# A nanobody against a Parcubacteria ribosomal subunit interface protein

The starting design was a 117-residue nanobody (VHH), modelled lying along a helix of its target, the ribosomal subunit interface protein of a Candidatus Parcubacteria bacterium. The structures were all computed, and each change in binding reflects a prediction of that variant's interface rather than a measurement.

Target sequence: MKIKFEKKYLNINPEQFMQREAGYAHIHSHHTNKYSFVRRMTRDHYPRFHVYVKSNDEMIEIDLHLDQKQTSYEGNHAHNAEYEGEQVEQEVARLKGLLNEIYKRQK

Starting design: EVQLVESGGGLVQTGGSLRLSCTASGSISSFFLMGWYRQVPGTQYELVAGITSSGRTTYEDSVKGRFTISRDNAKNTLYLQMNSLKPEDTGMYYCAGDMEDYVKFSWGQGTQVTVSS

Co-folded model of the target and the binder:
């Protein structure tokens, strides 16, 4: 699921938000050569929430999915990921709640 | 722009009940998340209860089993039933929501809830 907003509307650093407010750890993906954020649901490495942040001069996009387990093959990550469902929807609601609290403080 | 107006706050004794209402000037079906936020003066805003467009609910741990959120899309109204009220539930209660496609938060002006011992 995706969370999109204009930078002029909500003035945040998305990396600091994910780490300091949302409790995500910053990681580097060897398969995509991209930085992302993860939050474990248990002491095990999986299942975990996984976030990619995209931004340009105007917009921020937080793209969330649930990793059920580590992939066996390079470049085949989407087959083990859940992009919709109860757990993803609840985590999006949690993140939007945190963003709304920050928004109100800035007003 | 959708305007949100809260009502139903007031003074109530410990163990009492209140029902908060939030009426929207437009359709609430365009909101992904609607919820009730509270603030005790000098604290941050706290999401107390939320409901998604699919009807999934979430509650802060301290209110689980006591509070019930619901929405009536036909009446453009969000409700919070508050039972077994405690003094620590005292605060200003805000209705808020965000749009499904883009984050755009709408907030009401708040309704005061005061729980006396």
């Amino acid at each position: 699921m995706k969370i999109k907003f204009e930078k002029k509307y909500l003035n945040i650093n998305p990396e600091q938000f994910m780490q300091r407010e949302a409790g995500y750890a910053h990681i580097h993906s060897h398969h995509t050569n991209k930085y992302s954020f993860v939050r474990r649901m248990t002491r095990d490495h999986y299942p975990r929430f996984h976030v990619y942040v995209k931004s340009n001069d105007e917009m921020i996009e937080i793209d969330l999915h649930l990793d059920q387990k580590q992939t066996s093959y390079e470049g085949n990550h989407a087959h083990n990921a859940e992009y919709e469902g109860e757990q993803v929807e609840q985590e999006v609601a949690r993140l939007k709640g945190l963003l709304n609290e920050i928004y109100k403080r800035q007003k | 722009e959708v305007q949100l107006v809260e009502s139903g706050g007031g003074l109530v004794q410990t163990g009492g009940s209140l029902r908060l209402s939030c009426t929207a000037s437009g359709s609430i079906s365009s909101f992904f998340l609607m919820g009730w936020y509270r603030q005790v003066p000098g604290t941050q805003y706290e999401l107390v209860a939320g409901i998604t467009s699919s009807g999934r609910t979430t509650y802060e741990d301290s209110v689980k089993g006591r509070f019930t959120i619901s929405r009536d899309n036909a009446k453009n109204t969000l409700y919070l039933q508050m039972n077994s009220l405690k003094p620590e539930d005292t605060g200003m209660y805000y209705c808020a929501g965000d749009m499904e496609d883009y984050v755009k938060f709408s907030w009401g002006q708040g309704t005061q809830v005061t729980v006396s011992s």

Residues are numbered sequentially along each chain, without an antibody numbering scheme.

The binder's CDR2 covered the acidic beginning of the helix, where T52 and S54 hydrogen-bonded to target E89 and R56 formed salt bridges with E86 and E89. In CDR1, F32 and L33 rested around target V92, A93 and K96. The framework residues Y37, Q44, Y45, L47 and W107 met the far end, from target N100 to R105. CDR3 reached from the helix across to the target's first strand and the loop bearing Y9.

Each candidate was made from the best design so far, called the parent, and compared with it.

## CDR3 and the neighbouring loops

Basically, the first candidate, S54K with F105Y, pushed predicted binding downward. In the parent, binder S54 in CDR2 hydrogen-bonded to target E89. Binder F105 in CDR3 packed against target Y9, L99, N100 and Y103, with its backbone hydrogen-bonded to Y9. The candidate could not be placed reliably on the target, and the pairing left open which replacement was responsible.

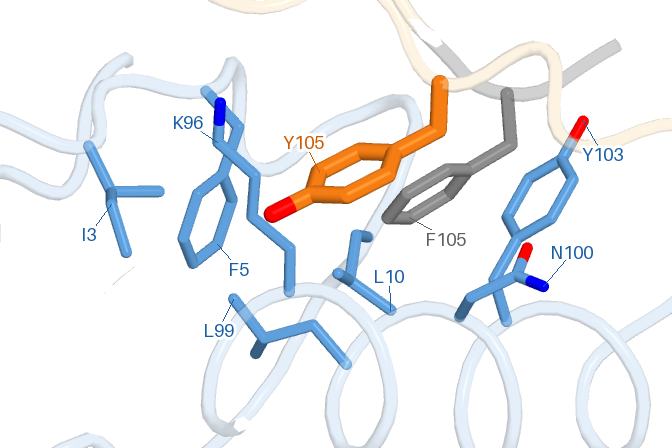
F105Y near target F5, L10, L99, N100 and Y103, with the old side chain in gray, the new one in orange and target residues in blue. Only one of the repeated predictions is pictured each time, with dashes for its possible hydrogen bonds; the description keeps to bonds found in a majority of the models.

The F105Y replacement on its own compromised predicted affinity for the target. Again no dependable pose emerged, so this change was enough to cause a loss without S54K. Tyrosine adds only a hydroxyl to the ring, which suggests that the largely hydrophobic site around target L99 and Y103 had no room or no partner for a polar tip.

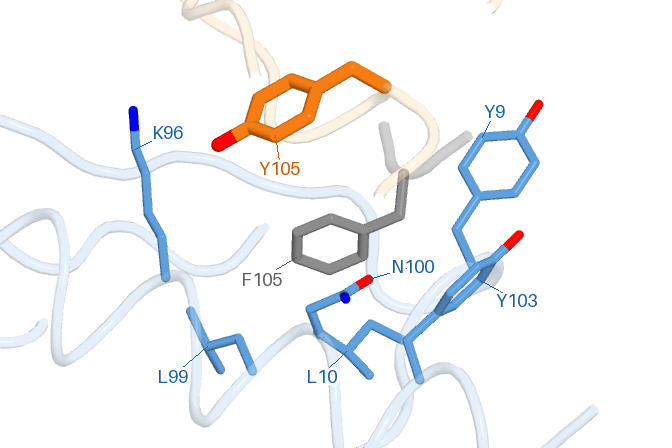
F105Y among target Y9, L10, K96, L99, N100 and Y103.

D98T rendered the binder less potent in the model. Binder D98, in CDR3, had lain against target K96 and formed a salt bridge with it. The candidate's position on the target was uncertain, but threonine is neutral and could not have kept that charge pairing, a likely reason for the decline.

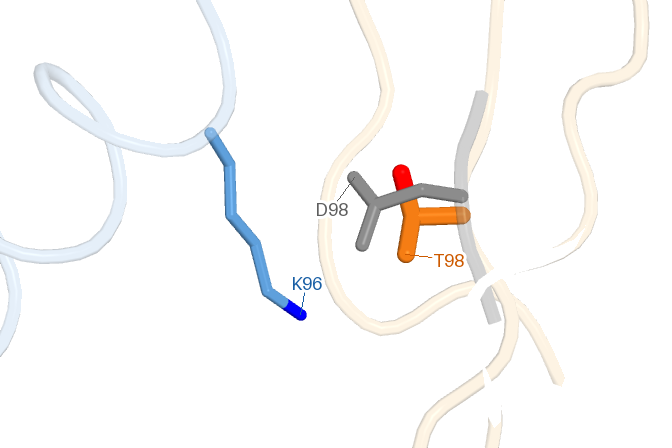
D98T beside target K96, with the variant laid onto the parent's pose.

Y102E sent predicted binding downward. The binder's CDR3 tyrosine had rested on K4 and M59 in the target's strands, and the glutamate version found no convincing placement. Although a glutamate might pair with a lysine, the result suggested that a broad ring covering the methionine and the lysine's hydrocarbon stem was worth more.

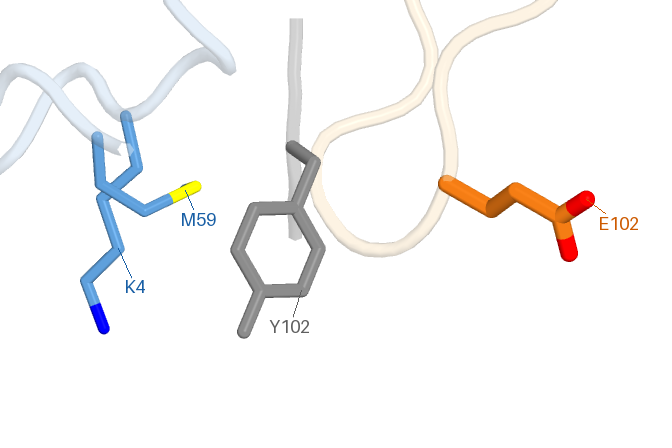
Y102E near target K4 and M59, with the variant laid onto the parent's pose.

Together, F32Y and F105H compromised the computed affinity. Binder F32 in CDR1 had packed against target M1, E89, V92 and K96, while F105 occupied the site by L99 and Y103. Both replacements made a nonpolar ring more polar, plausibly a poor match for these surfaces. With the pose unresolved and neither change isolated, the loss could not be apportioned. The starting design remained the parent.

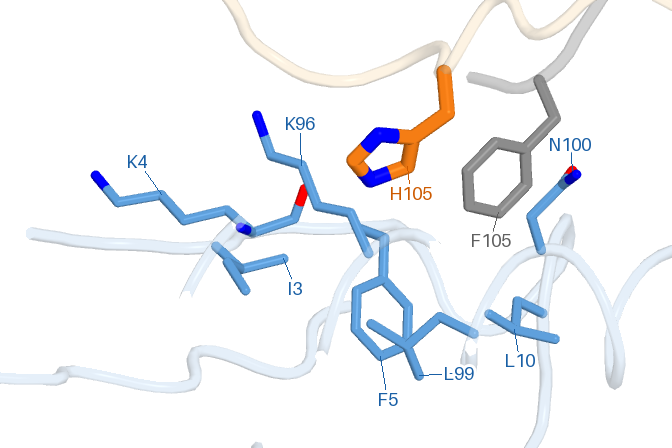
F105H near target I3, F5, L10, L99 and N100.

F32W with M99G rendered the binder more potent in the prediction. Tryptophan retained the phenylalanine's contacts with target M1, E89, V92 and K96 and also reached A93. In CDR3, binder M99 had only grazed target K96, whereas G99 hydrogen-bonded to it through the backbone. A larger ring may have covered the helix better, and glycine may have let the loop turn its backbone toward the lysine, but this candidate did not separate the effects. Both replacements were carried forward.

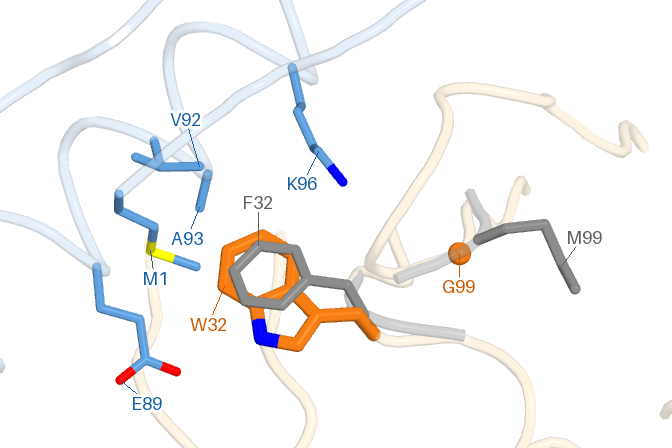
F32W and M99G with target M1, E89, V92, A93 and K96.

K104R pushed the modelled binding downward. Binder K104 in CDR3 had simply packed on target Y9. Arginine kept that packing and added a hydrogen bond to Y9 and a salt bridge with target E6, but it also came close to the like-charged target K8. The binder adopted a different pose, so the added contacts belonged to another arrangement and were not simple gains on top of the parent's interface.

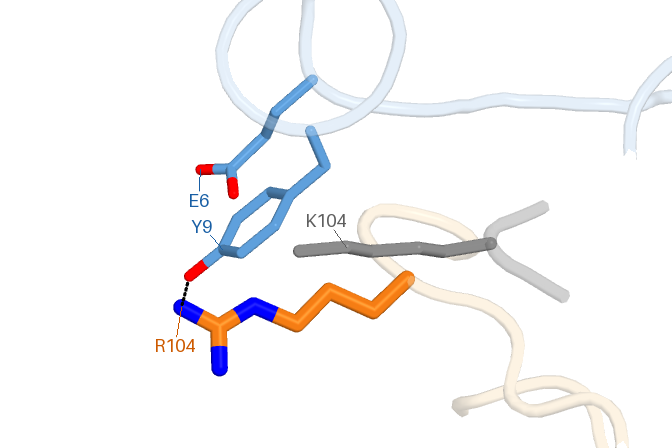
K104R with target E6 and Y9, the parent laid onto the new pose.

The T52N and Y102K pair severely compromised predicted affinity. Binder T52 in CDR2 had packed against target E89 and hydrogen-bonded to it, and Y102 had covered target K4 and M59. No trustworthy complex was obtained. Lysine at 102 would remove the ring, as glutamate had, and put a positive charge near K4, though the asparagine could also have contributed.

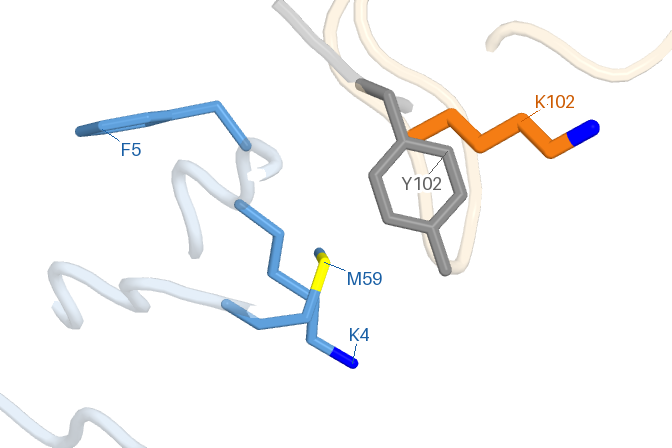
Y102K near target K4, F5 and M59.

## CDR2 and CDR1 along the helix

T57P made the binder more potent according to the model. Binder T57 in CDR2 had made a backbone hydrogen bond to target Q90, which the proline only brushed. Next door, binder R56 regained the salt bridge to target E89 seen in the starting design. Proline restricts backbone motion and may have steadied this stretch in a useful shape, since its own contacts did not explain the gain. P57 joined the parent.

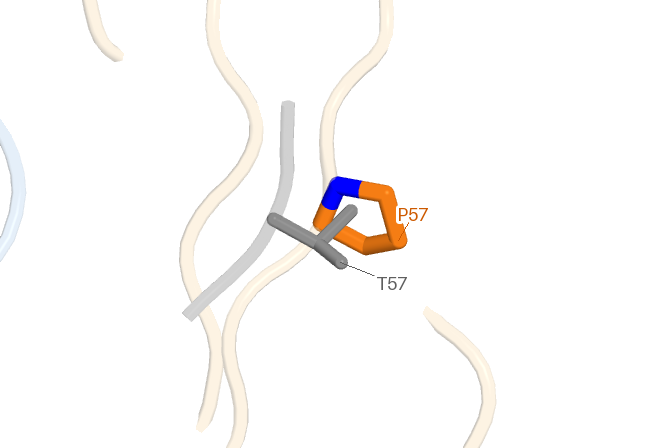
T57P, with no target residue close enough to be drawn.

Basically, the reversion W32F moved predicted binding downward. Phenylalanine touched the same target residues as tryptophan: M1, E89, V92, A93 and K96. Elsewhere, binder F105 gained packing on target Y9 and binder Y37 lost it on target G97. These contacts offered little explanation, but the comparison isolated position 32 and showed a preference for tryptophan in this background, perhaps because it covered the same patch more fully.

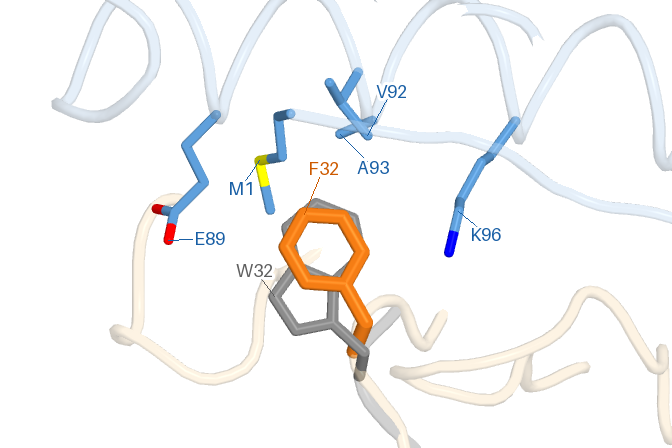
W32F against target M1, E89, V92, A93 and K96.

The R56I replacement boosted predicted affinity for the target. Arginine in the binder's CDR2 had packed on target E86 and E89 and formed salt bridges with them. Isoleucine gave up the charge pairing, kept the packing and extended it to Q90. Exposed salt bridges often contribute little because water competes for them, and a compact, branched side chain may have fitted better against the hydrocarbon stems of these polar residues. I56 was carried forward.

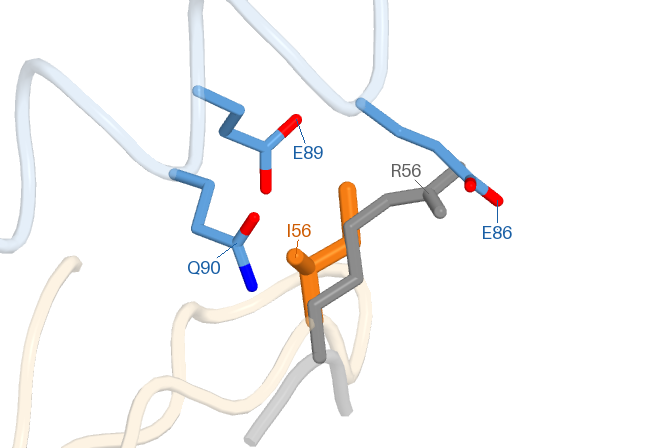
R56I beside target E86, E89 and Q90.

W32Y left the binder less potent in the model. Tyrosine still lay against target M1, V92 and K96 but no longer against E89. CDR3 changed too: binder D98 lost its packing on K96, and V103 lost both its backbone hydrogen bond with target K4 and its packing on F5, although Y102 picked up F5. With both smaller aromatics now behind tryptophan, the large ring appeared to help seat the binder as a whole.

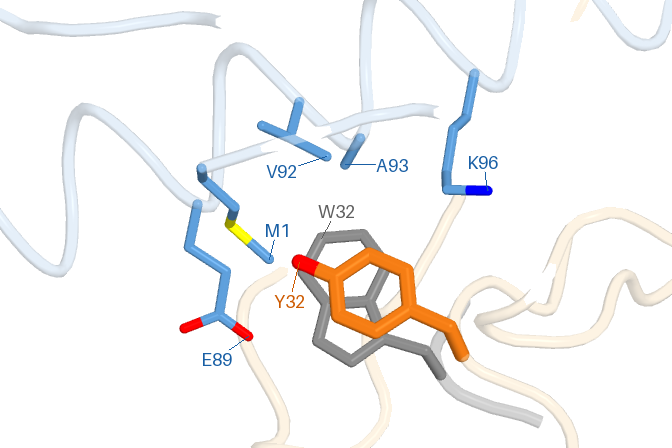
W32Y near target M1, E89, V92, A93 and K96.

I56K drove the computed binding downward. Lysine formed a salt bridge with target E86 and packed against it, but gave up the isoleucine's contacts with E89 and Q90. Binder Y37 lost target G97, and P57 lost a backbone hydrogen bond to Q90 that was present in this parent. Arginine and lysine had now both fared worse than isoleucine, suggesting that fit mattered more here than complementary charge.

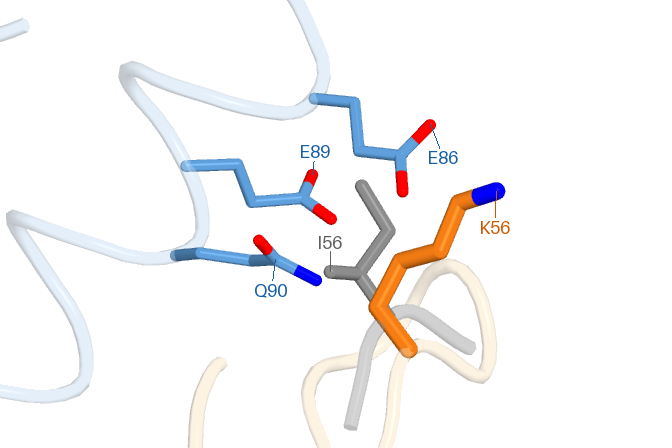
I56K beside target E86, E89 and Q90.

The T52Y replacement cut predicted affinity sharply. Tyrosine hydrogen-bonded to target E89 just as threonine had, but the pose shifted. Binder W32 came away from target E89, V92 and K96, while framework residues Y37, Q44 and Y45 gained contacts with target A93, R94 and G97, respectively. The long side chain probably displaced the binder, preserving the local hydrogen bond at the expense of the CDR1 packing.

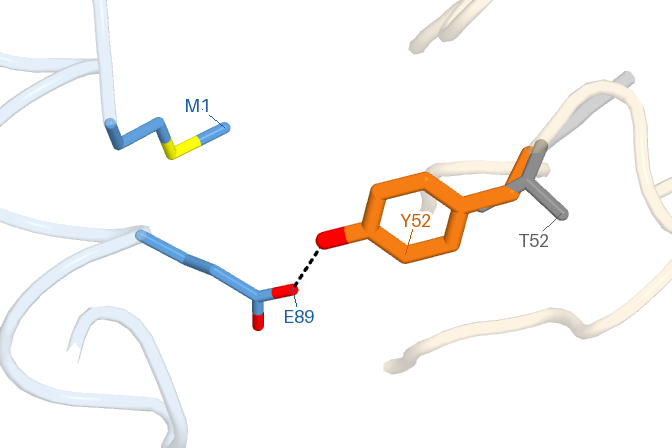
T52Y with target M1 and E89, the parent laid onto the new pose.

## CDR3 at the target's strand and loop

F105D rendered the binder far less potent in the prediction. The phenylalanine had sat among target Y9, L99, N100 and Y103, and the aspartate version had no reliable pose. A short, charged side chain would leave much of that space empty and be costly to bury. This agreed with the earlier tyrosine and histidine candidates, both of which also added polarity here.

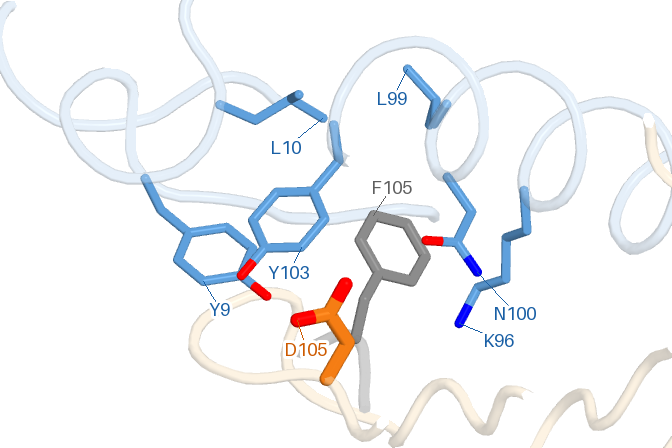
F105D among target Y9, L10, L99, N100 and Y103, with the variant laid onto the parent's pose.

G99E with V103E pushed predicted binding downward. Binder G99 had hydrogen-bonded to target K96 through its backbone, but E99 made no lasting contact. Binder V103 had paired backbone to backbone with target K4 and packed on F5, whereas E103 lay on Y9, near the like-charged target E6. Binder Y102 also lost K4 and M59, and F105 lost its backbone bond to Y9. CDR3 seemed to have slipped from the strand, though either replacement could have caused this.

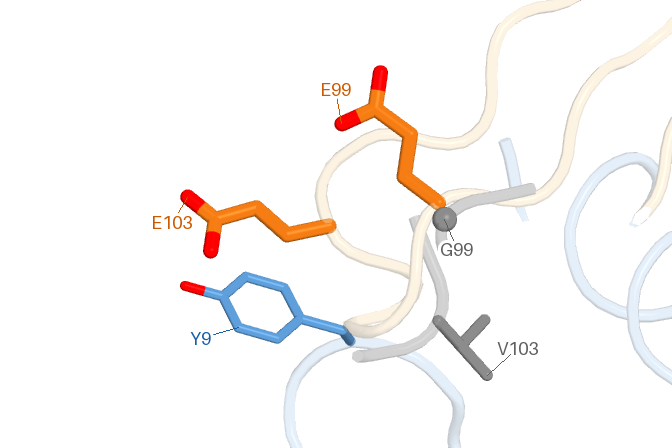
V103E and G99E, with target Y9 drawn and the parent laid onto the new pose.

The combination of I56V and V103A compromised the expected affinity. Binder V56 touched the same target E86, E89 and Q90 as isoleucine. Binder A103 still packed on target F5, but the backbone hydrogen bond with K4 disappeared. Valine favors an extended backbone more than alanine does, making position 103 a plausible culprit, although the smaller side chain at 56 may have cost something as well.

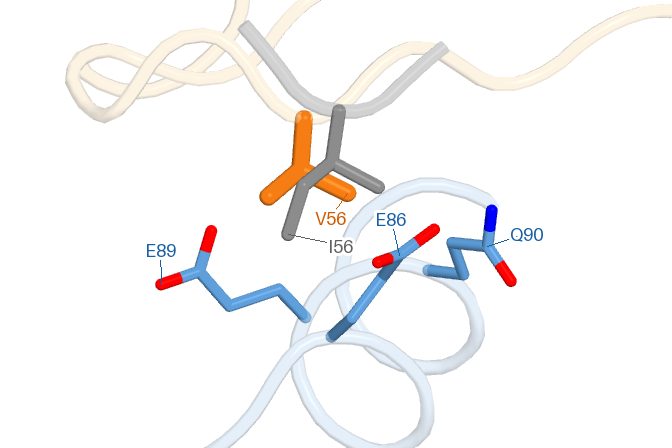
I56V beside target E86, E89 and Q90.

K104L made the binder much less potent in the model. Binder K104 had only skimmed target Y9 in this parent, and leucine made similarly faint contact with Y9 and Y103. The losses were nearby: binder Y102 left target M59, and V103 lost its backbone pairing with K4 and its packing on F5. Given that arginine had changed the pose, lysine may have supported the loop's arrangement in a way its own contacts did not reveal.

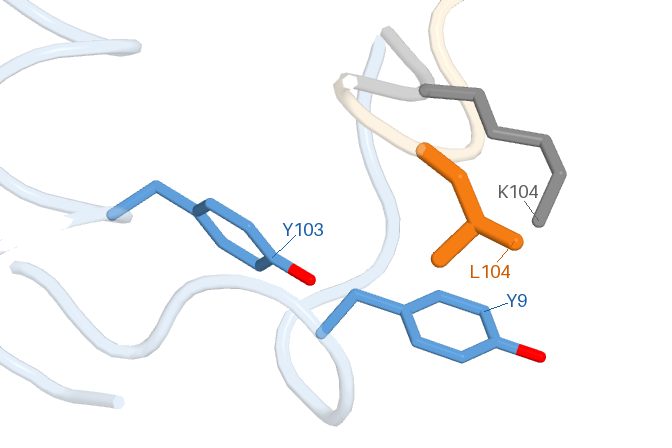
K104L near target Y9 and Y103.

## The assembled interface

The best design was the R56I candidate, which carried F32W, R56I, T57P and M99G. It was predicted to bind far better than the starting design, with moderate confidence in the modelled interface.

Final design: EVQLVESGGGLVQTGGSLRLSCTASGSISSFWLMGWYRQVPGTQYELVAGITSSGIPTYEDSVKGRFTISRDNAKNTLYLQMNSLKPEDTGMYYCAGDGEDYVKFSWGQGTQVTVSS

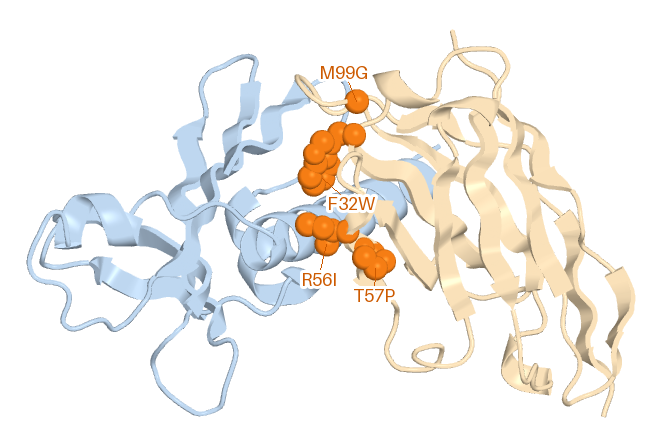
The whole final complex, with the target in pale blue, the binder in pale orange and the side chains that differ from the start as orange spheres.

## What this target wants

Along the helix, the predictions favored tryptophan at binder position 32 over target M1, E89, V92 and K96, and an acidic D98 paired with K96. Glycine at 99 offered a backbone bond to the same lysine, although its benefit was never isolated. In CDR2 they favored the small, polar T52 and S54 facing target E89, a branched hydrophobic residue at 56 and proline at 57. The framework contacts around target N100, E101, K104 and R105 persisted but were never varied.

At the strand and loop, the predictions favored an aromatic Y102 over target K4 and M59, V103 with its backbone paired to K4, lysine at 104, and a nonpolar phenylalanine at 105 among target Y9, L99, N100 and Y103. They disfavored polarity at 105, charge at 102, bulk at 52, smaller rings at 32, and a positive charge at 56 despite its acidic neighbours. Overall, close packing and an undisturbed CDR3 backbone were better guides to predicted binding than added salt bridges.